The target was the tail assembly chaperone.

Target sequence: MARLTLEQTHQELGIGSYVEKPIRYRDKNGNEAGGEVLILIASHDEIVKAPDVWKLKNKAELTIDQLKKALIFLTVYHEEGEKFFPTVEDTGRLSSEVIEALYKAADEVLDFSGKNSISNQTMSSGASSSSMELAEEQ

Starting binder sequence: QRLMDIFLEARRIYLAKTGGPVEKDGALRELRRALKAHGMSRRLIHVFVHIFRENFDEIWAQAEAQ

All structures and binding effects described here were predicted by computation, and none was measured in an experiment.

The first candidate carried M40L, in a binder loop where Met40 rested against target Ile64. Calculations indicated that M40L favored complex formation. Leu40 only grazed Ile64, so the contacts did not explain the gain. This candidate became the reference, the best design so far and the base for further replacements.

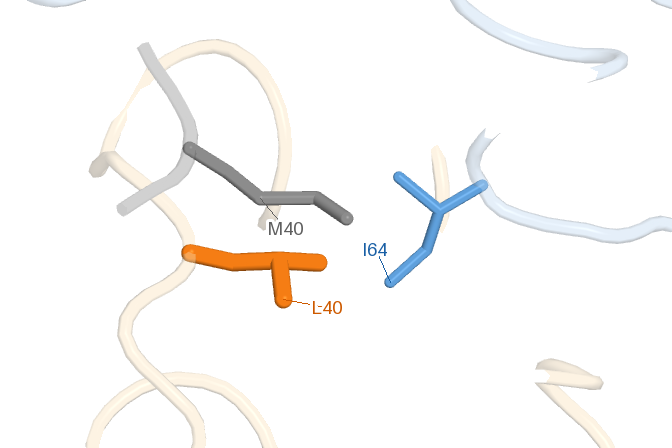
M40L beside target Ile64, with the old side chain in gray, the new one in orange and the target in blue. Here and below, any dashes link polar atoms that lie close in one sampled model; the discussion ignores those that don't recur across predictions.

R42I replaced an arginine in the binder's third helix that had no stable partner on the target. Judged against the reference, the predicted hold was neither firmer nor looser, and the replacement was not kept. Ile42 found no partner either, which suggested that the position contributed little in this setting.

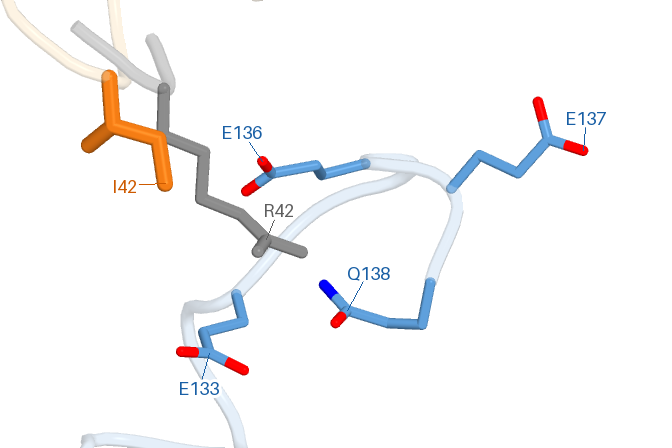
R42I with target Glu133, Glu136, Glu137 and Gln138.

R43T changed the next binder residue, Arg43, which lay against target Phe112. It produced much tighter modelled binding and joined M40L in the reference. Thr43 formed a hydrogen bond with target Asp107. Binder Ser41 left target Phe112 and Ser113 to bond with Tyr103, while binder Leu3 and Leu44 gained contact with target Leu67 and Lys68, respectively. A short side chain bearing a hydroxyl probably suited the aspartate and let the binder settle against the target helix that carried it.

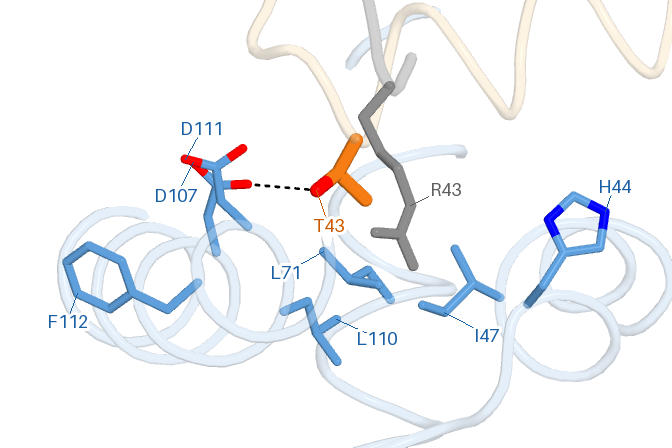
R43T among target Ile47, Leu71, Asp107, Leu110, Asp111 and Phe112.

L3K/R42Y altered two separate parts of the binder. Leu3 had touched target Leu62 and Leu67 and shared a backbone hydrogen bond with Leu62, and Arg42 by now formed a salt bridge with target Asp111. With this pair included, the binder was expected to fall far short of the reference. No reliable bound arrangement emerged, so new contacts could not be assigned. Placing a charge among leucines and removing the salt bridge were both plausible costs, but their effects could not be separated.

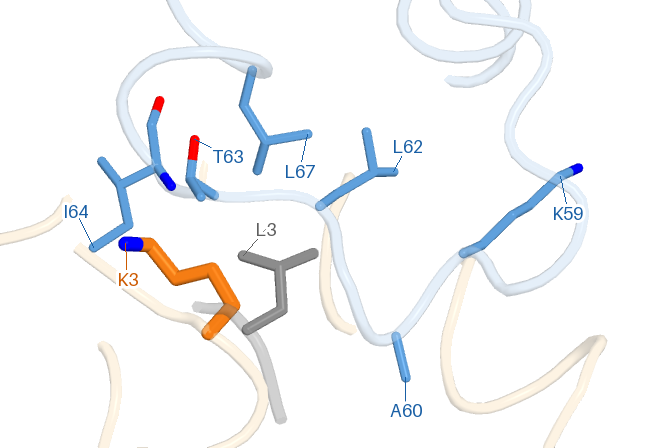
L3K, laid onto the earlier design's pose, near target Ala60, Leu62, Ile64 and Leu67.

V47G removed the side chain of binder Val47, which sat against target Ile47 and Pro51. Carrying it, the candidate was predicted to be a much weaker binder. Gly47 only brushed target Val48, and binder Ile51 lost its contact with target Pro51. Glycine probably left a gap in the nonpolar packing, and its flexibility may also have destabilized the third helix.

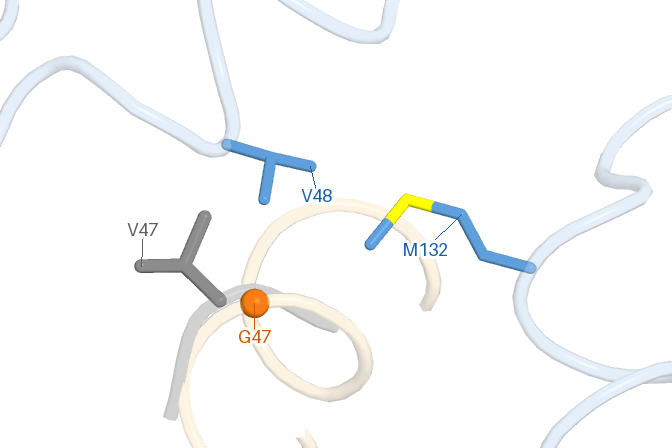
V47G near target Val48 and Met132, with the old binder laid onto the new pose.

M4Y replaced binder Met4, which leaned on target Ala60 and made a backbone hydrogen bond to it. Once introduced, it impaired computed binding. Tyr4 kept both interactions, but binder Leu3 lost target Leu67, while binder Val47 gained target Val48 and Leu67. The rigid ring found no additional partner and may have fitted less easily than the flexible methionine.

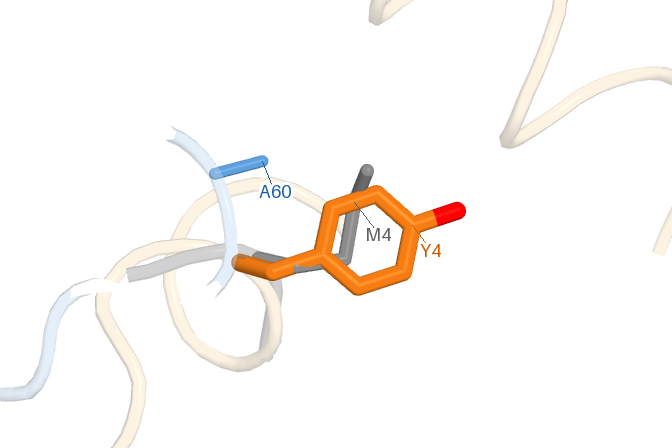
M4Y beside target Ala60, with the old binder laid onto the new pose.

In S41K/L44F, the binder gave up Ser41, hydrogen-bonded to target Tyr103 and Asp107, and Leu44, nestled among target Leu67, Lys68 and Tyr103. The calculations indicated that the pair disfavored complex formation. Phe44 additionally reached target Ile64 and Leu71, and Lys41 met target Ser113, but the binder shifted. Its Thr43 lost the bond to target Asp107, and its Leu3 no longer packed against target Leu62 and Leu67. Either larger side chain could have caused the shift, which apparently cost more than the new contacts returned.

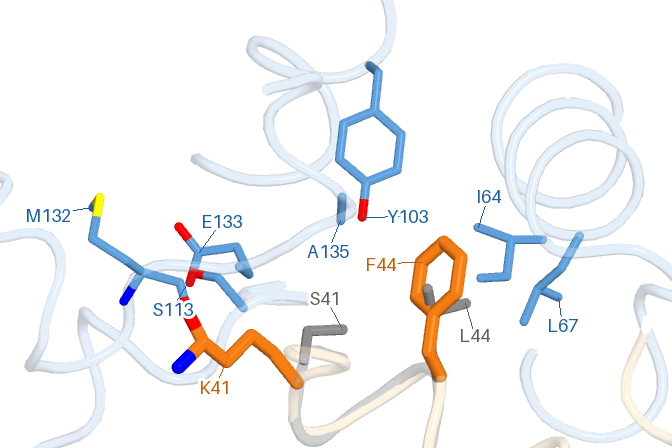
S41K/L44F near target Ile64, Leu67, Tyr103 and Ser113, with the old binder laid onto the new pose.

M4F returned to binder Met4 and its contact with target Ala60. Against the reference, this candidate's modelled hold was looser. Phe4 still touched Ala60 but lacked the backbone hydrogen bond. Binder Phe52 also lost that alanine, and binder Leu3 lost target Leu67. Taken with M4Y, the result suggested that an aromatic ring fitted poorly here, with or without a hydroxyl.

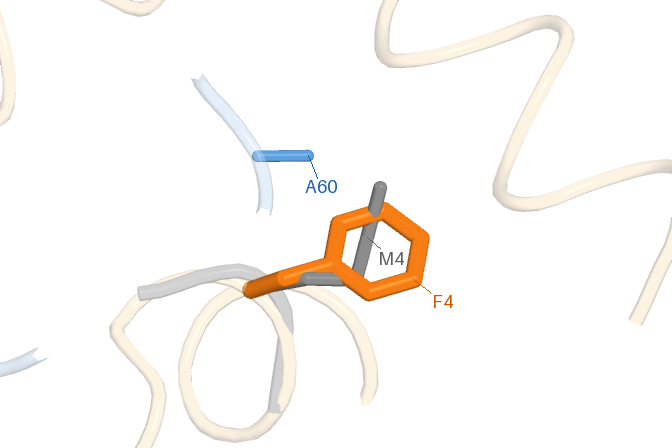
M4F beside target Ala60, with the old binder laid onto the new pose.

R2F replaced binder Arg2, a loop residue that formed a salt bridge with target Glu61. It produced far looser predicted binding. Phe2 lay against target Glu61 and Thr63, and binder Leu3 again lost target Leu67. The penalty could have come from the missing charge pair or from setting a bulky nonpolar ring against polar residues, and this candidate alone could not distinguish the two.

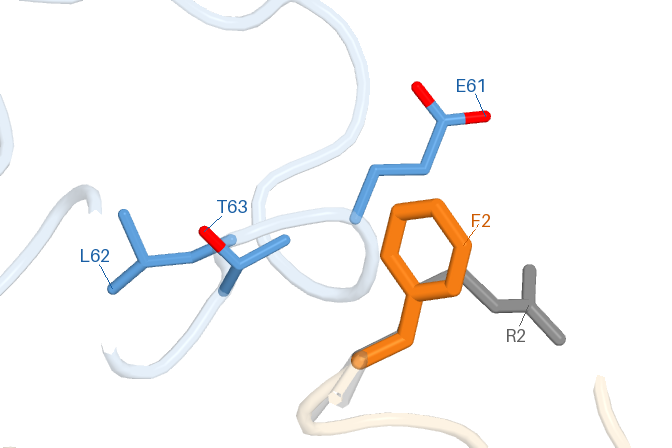
R2F near target Glu61, Leu62 and Thr63, with the old binder laid onto the new pose.

R42K/T43R exchanged binder Arg42, paired with target Asp111, and binder Thr43, bonded to target Asp107. With both replacements present, the binder was expected to underperform the reference by a wide margin. Lys42 made no lasting contact despite keeping the positive charge. Arg43 stretched across target Ile47, Leu110 and Phe112 and bonded to the Leu110 backbone. Reversing the favorable R43T probably explained much of the loss, although Lys42 may have added to it.

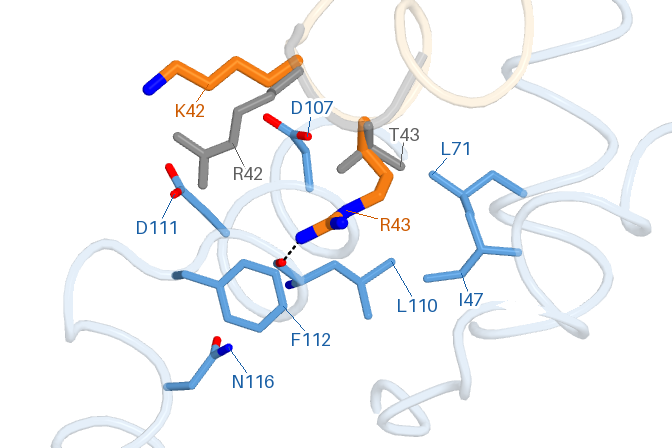
R42K/T43R among target Ile47, Asp107, Leu110, Asp111 and Phe112.

Q1W/L3S changed binder Gln1, whose backbone bonded to that of target Ile64, and binder Leu3, which touched target Leu62 and Leu67. Carrying both, the candidate was modelled as a weaker binder. Trp1 kept the backbone bond, and Ser3 bonded to the backbone of target Ala60 and Leu62, but the packing supplied by Leu3 was gone. The new polar bonds may have been a poor substitute, though the tryptophan could also have been responsible.

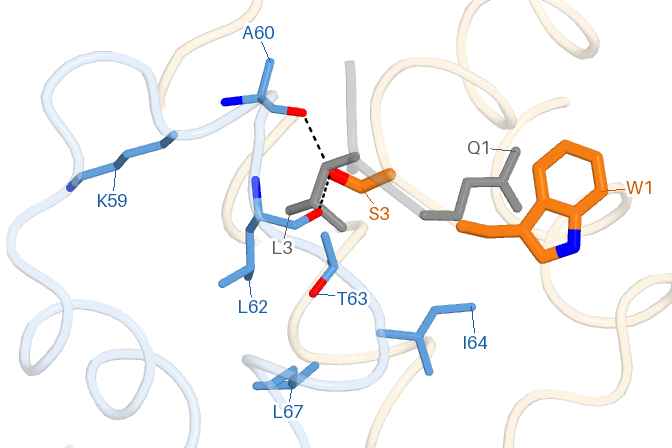
Q1W/L3S near target Ala60, Leu62, Ile64 and Leu67.

Q1Y changed only binder Gln1, the backbone partner of target Ile64. Its introduction impaired predicted binding. Tyr1 made the same backbone bond, so the contacts offered no explanation. The result did caution against blaming the previous loss on L3S alone.

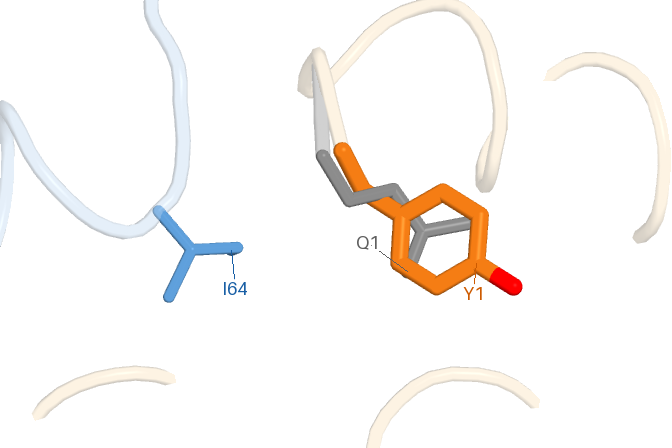
Q1Y beside target Ile64.

R42L replaced binder Arg42, the salt-bridge partner of target Asp111. Calculations indicated that it disfavored complex formation. Leu42 touched target Ser113 instead. The contrast with the neutral R42I probably reflected context: that earlier replacement removed an arginine with no partner, whereas this one, made with Thr43 present, removed an arginine engaged with the target.

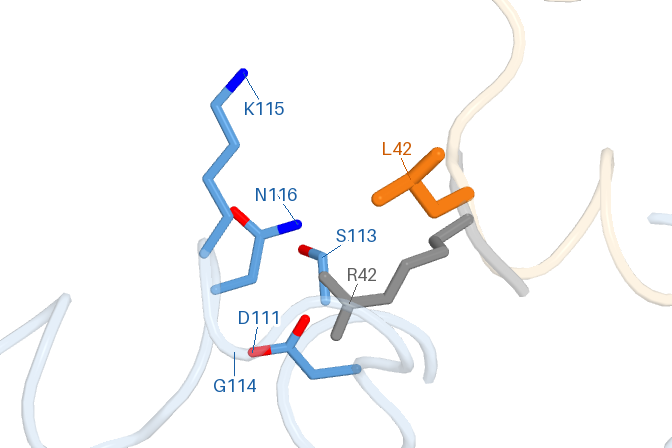
R42L near target Asp111, Ser113, Gly114, Lys115 and Asn116.

I6F/F52A enlarged binder Ile6, which only skimmed target Ile64, and shortened binder Phe52, which rested on target Ala60. Judged against the reference, the computed hold was firmer, and both replacements were carried forward with M40L and R43T. Phe6 packed against target Ile64, while Ala52 had no persistent contact. Binder Leu3 moved its packing from target Leu62 and Leu67 to Ala60, and binder Val47 gained target Val48 and Leu67. Better coverage of the nonpolar Ile64 was a plausible cause, but neither replacement was tested alone.

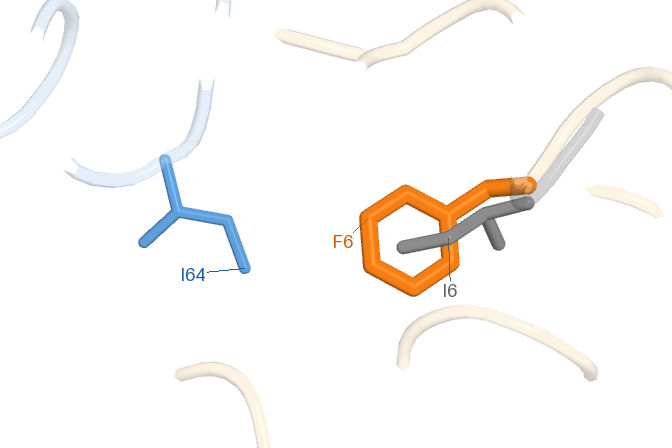
I6F beside target Ile64, with the old binder laid onto the new pose.

H46R replaced binder His46, which formed a hydrogen bond from the third helix to target His44. It produced predicted binding about equal to that of the new reference and was not retained. Arg46 made only glancing contact with target His44, Ile47, Val48 and Leu110. Binder Arg42 regained the salt bridge to target Asp111, absent from the new reference, which may have offset the lost hydrogen bond.

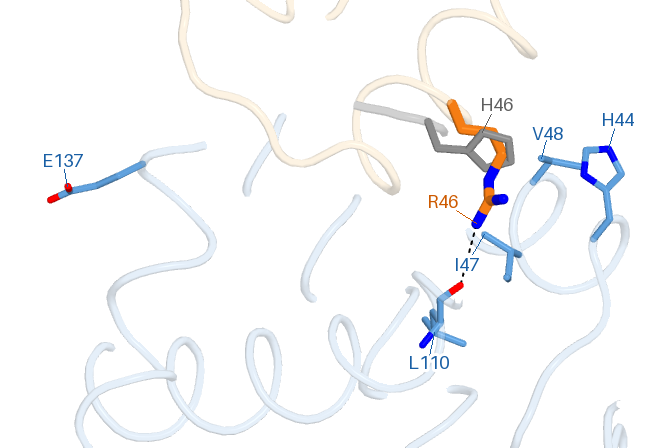
H46R among target His44, Ile47, Val48 and Leu110.

R2S shortened binder Arg2, which both touched target Glu61 and paired with its charge. With R2S included, the binder was expected to track the reference closely, and Arg2 stayed. Ser2 lay against target Glu61 and Thr63, and binder Leu3 gained a backbone bond to target Ala60, although binder His46 and Ile51 lost contacts. The salt bridge thus appeared dispensable here. That pointed to the ring as the likelier problem in R2F, with the caveat that the two candidates came from different references.

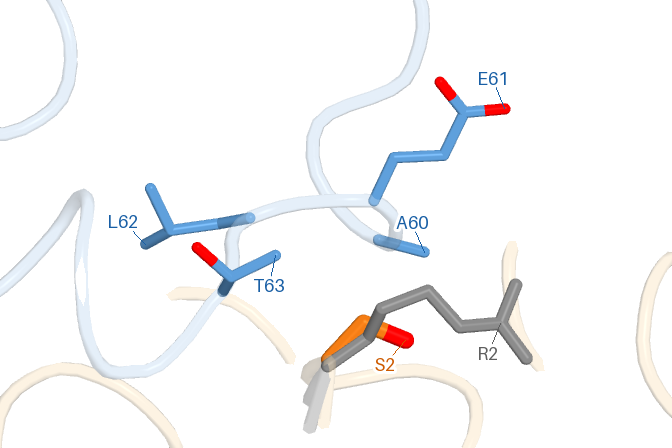
R2S near target Ala60, Glu61, Leu62 and Thr63.

T43R/R53Q altered binder Thr43, bonded to target Asp107, and binder Arg53, which scarcely reached target Glu137. Carrying the pair, the candidate was predicted to be a far weaker binder. Arg43 bonded to the backbone of target Leu110, Asp111 and Phe112 in place of the Asp107 interaction, and Gln53 had no regular partner. R53Q was not isolated, but the earlier comparisons at position 43 made the arginine the likelier cause.

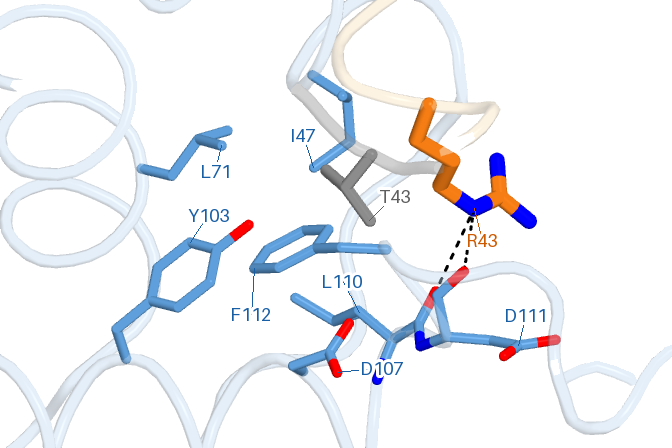
T43R among target Tyr103, Asp107, Leu110, Asp111 and Phe112.

R32E reversed the charge of Arg32, a residue in the binder's second helix that lightly touched target Gln138. Its introduction had essentially no effect on modelled binding, and it was not kept. Glu32 made no sustained contact, consistent with a position at the margin of the interface.

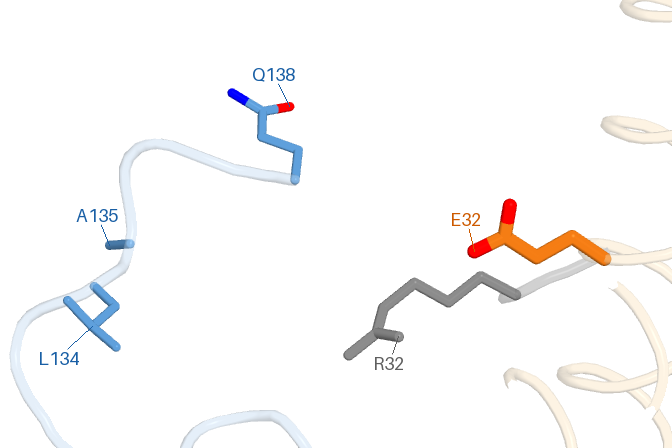
R32E near target Leu134, Ala135 and Gln138.

H46Y put a larger ring in place of binder His46, the hydrogen-bond partner of target His44. Calculations indicated that it was about neutral toward complex formation, so the reference stood. Tyr46 kept the bond and packed against target His44 and Val48. Binder Arg42 also paired with target Asp111, but binder Ile51 lost target Pro51, and these changes may have cancelled out.

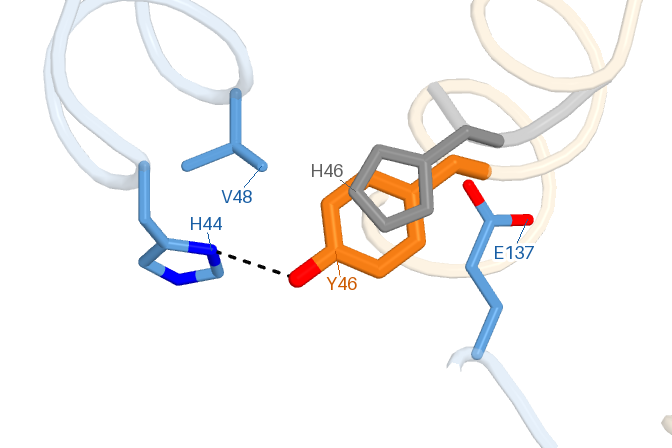
H46Y near target His44, Val48 and Glu137.

The best design overall carried I6F/M40L/R43T/F52A. It was predicted to bind far better than the starting binder, and its interface was modelled with confidence.

Final binder sequence: QRLMDFFLEARRIYLAKTGGPVEKDGALRELRRALKAHGLSRTLIHVFVHIARENFDEIWAQAEAQ

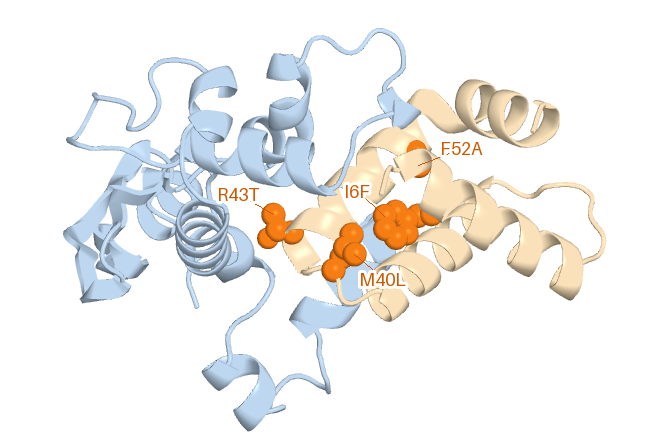
The whole final complex, with the target in pale blue, the binder in pale orange and the side chains of I6F/M40L/R43T/F52A as orange spheres.

The predictions favored a binder with short polar side chains facing target Tyr103 and Asp107. Binder Thr43 gave the clearest single gain, with Ser41 bonding alongside it. Once Thr43 was present, arginine was preferred to leucine at binder position 42, next to target Asp111. They also favored close nonpolar packing from the third helix, where binder Leu44, Val47, Phe48 and Ile51 covered a surface that included target Ile47, Val48, Pro51, Leu62 and Leu67. Of these, Val47 had the most direct support, while Phe48 and Ile51 were never varied. Binder Leu40 and Phe6 both met target Ile64 in the final model, though Phe6 was assessed only together with Ala52. The binder's Gln1, Leu3 and Met4 supplied backbone hydrogen bonds to target Ile64, Leu62 and Ala60, and nonpolar side chains without rings fared best at positions 3 and 4.

The predictions disfavored arginine at binder position 43, glycine at 47 and aromatic rings at 1, 2 and 4. Polar residues at position 3 and larger ones at 41 and 44 also fared poorly, although only in paired replacements. Positions 32 and 46 tolerated what was tried, as position 2 did serine. Additional contacts alone did not ensure better predicted binding, particularly when they came at the expense of the hydrogen bond from binder Thr43 to target Asp107.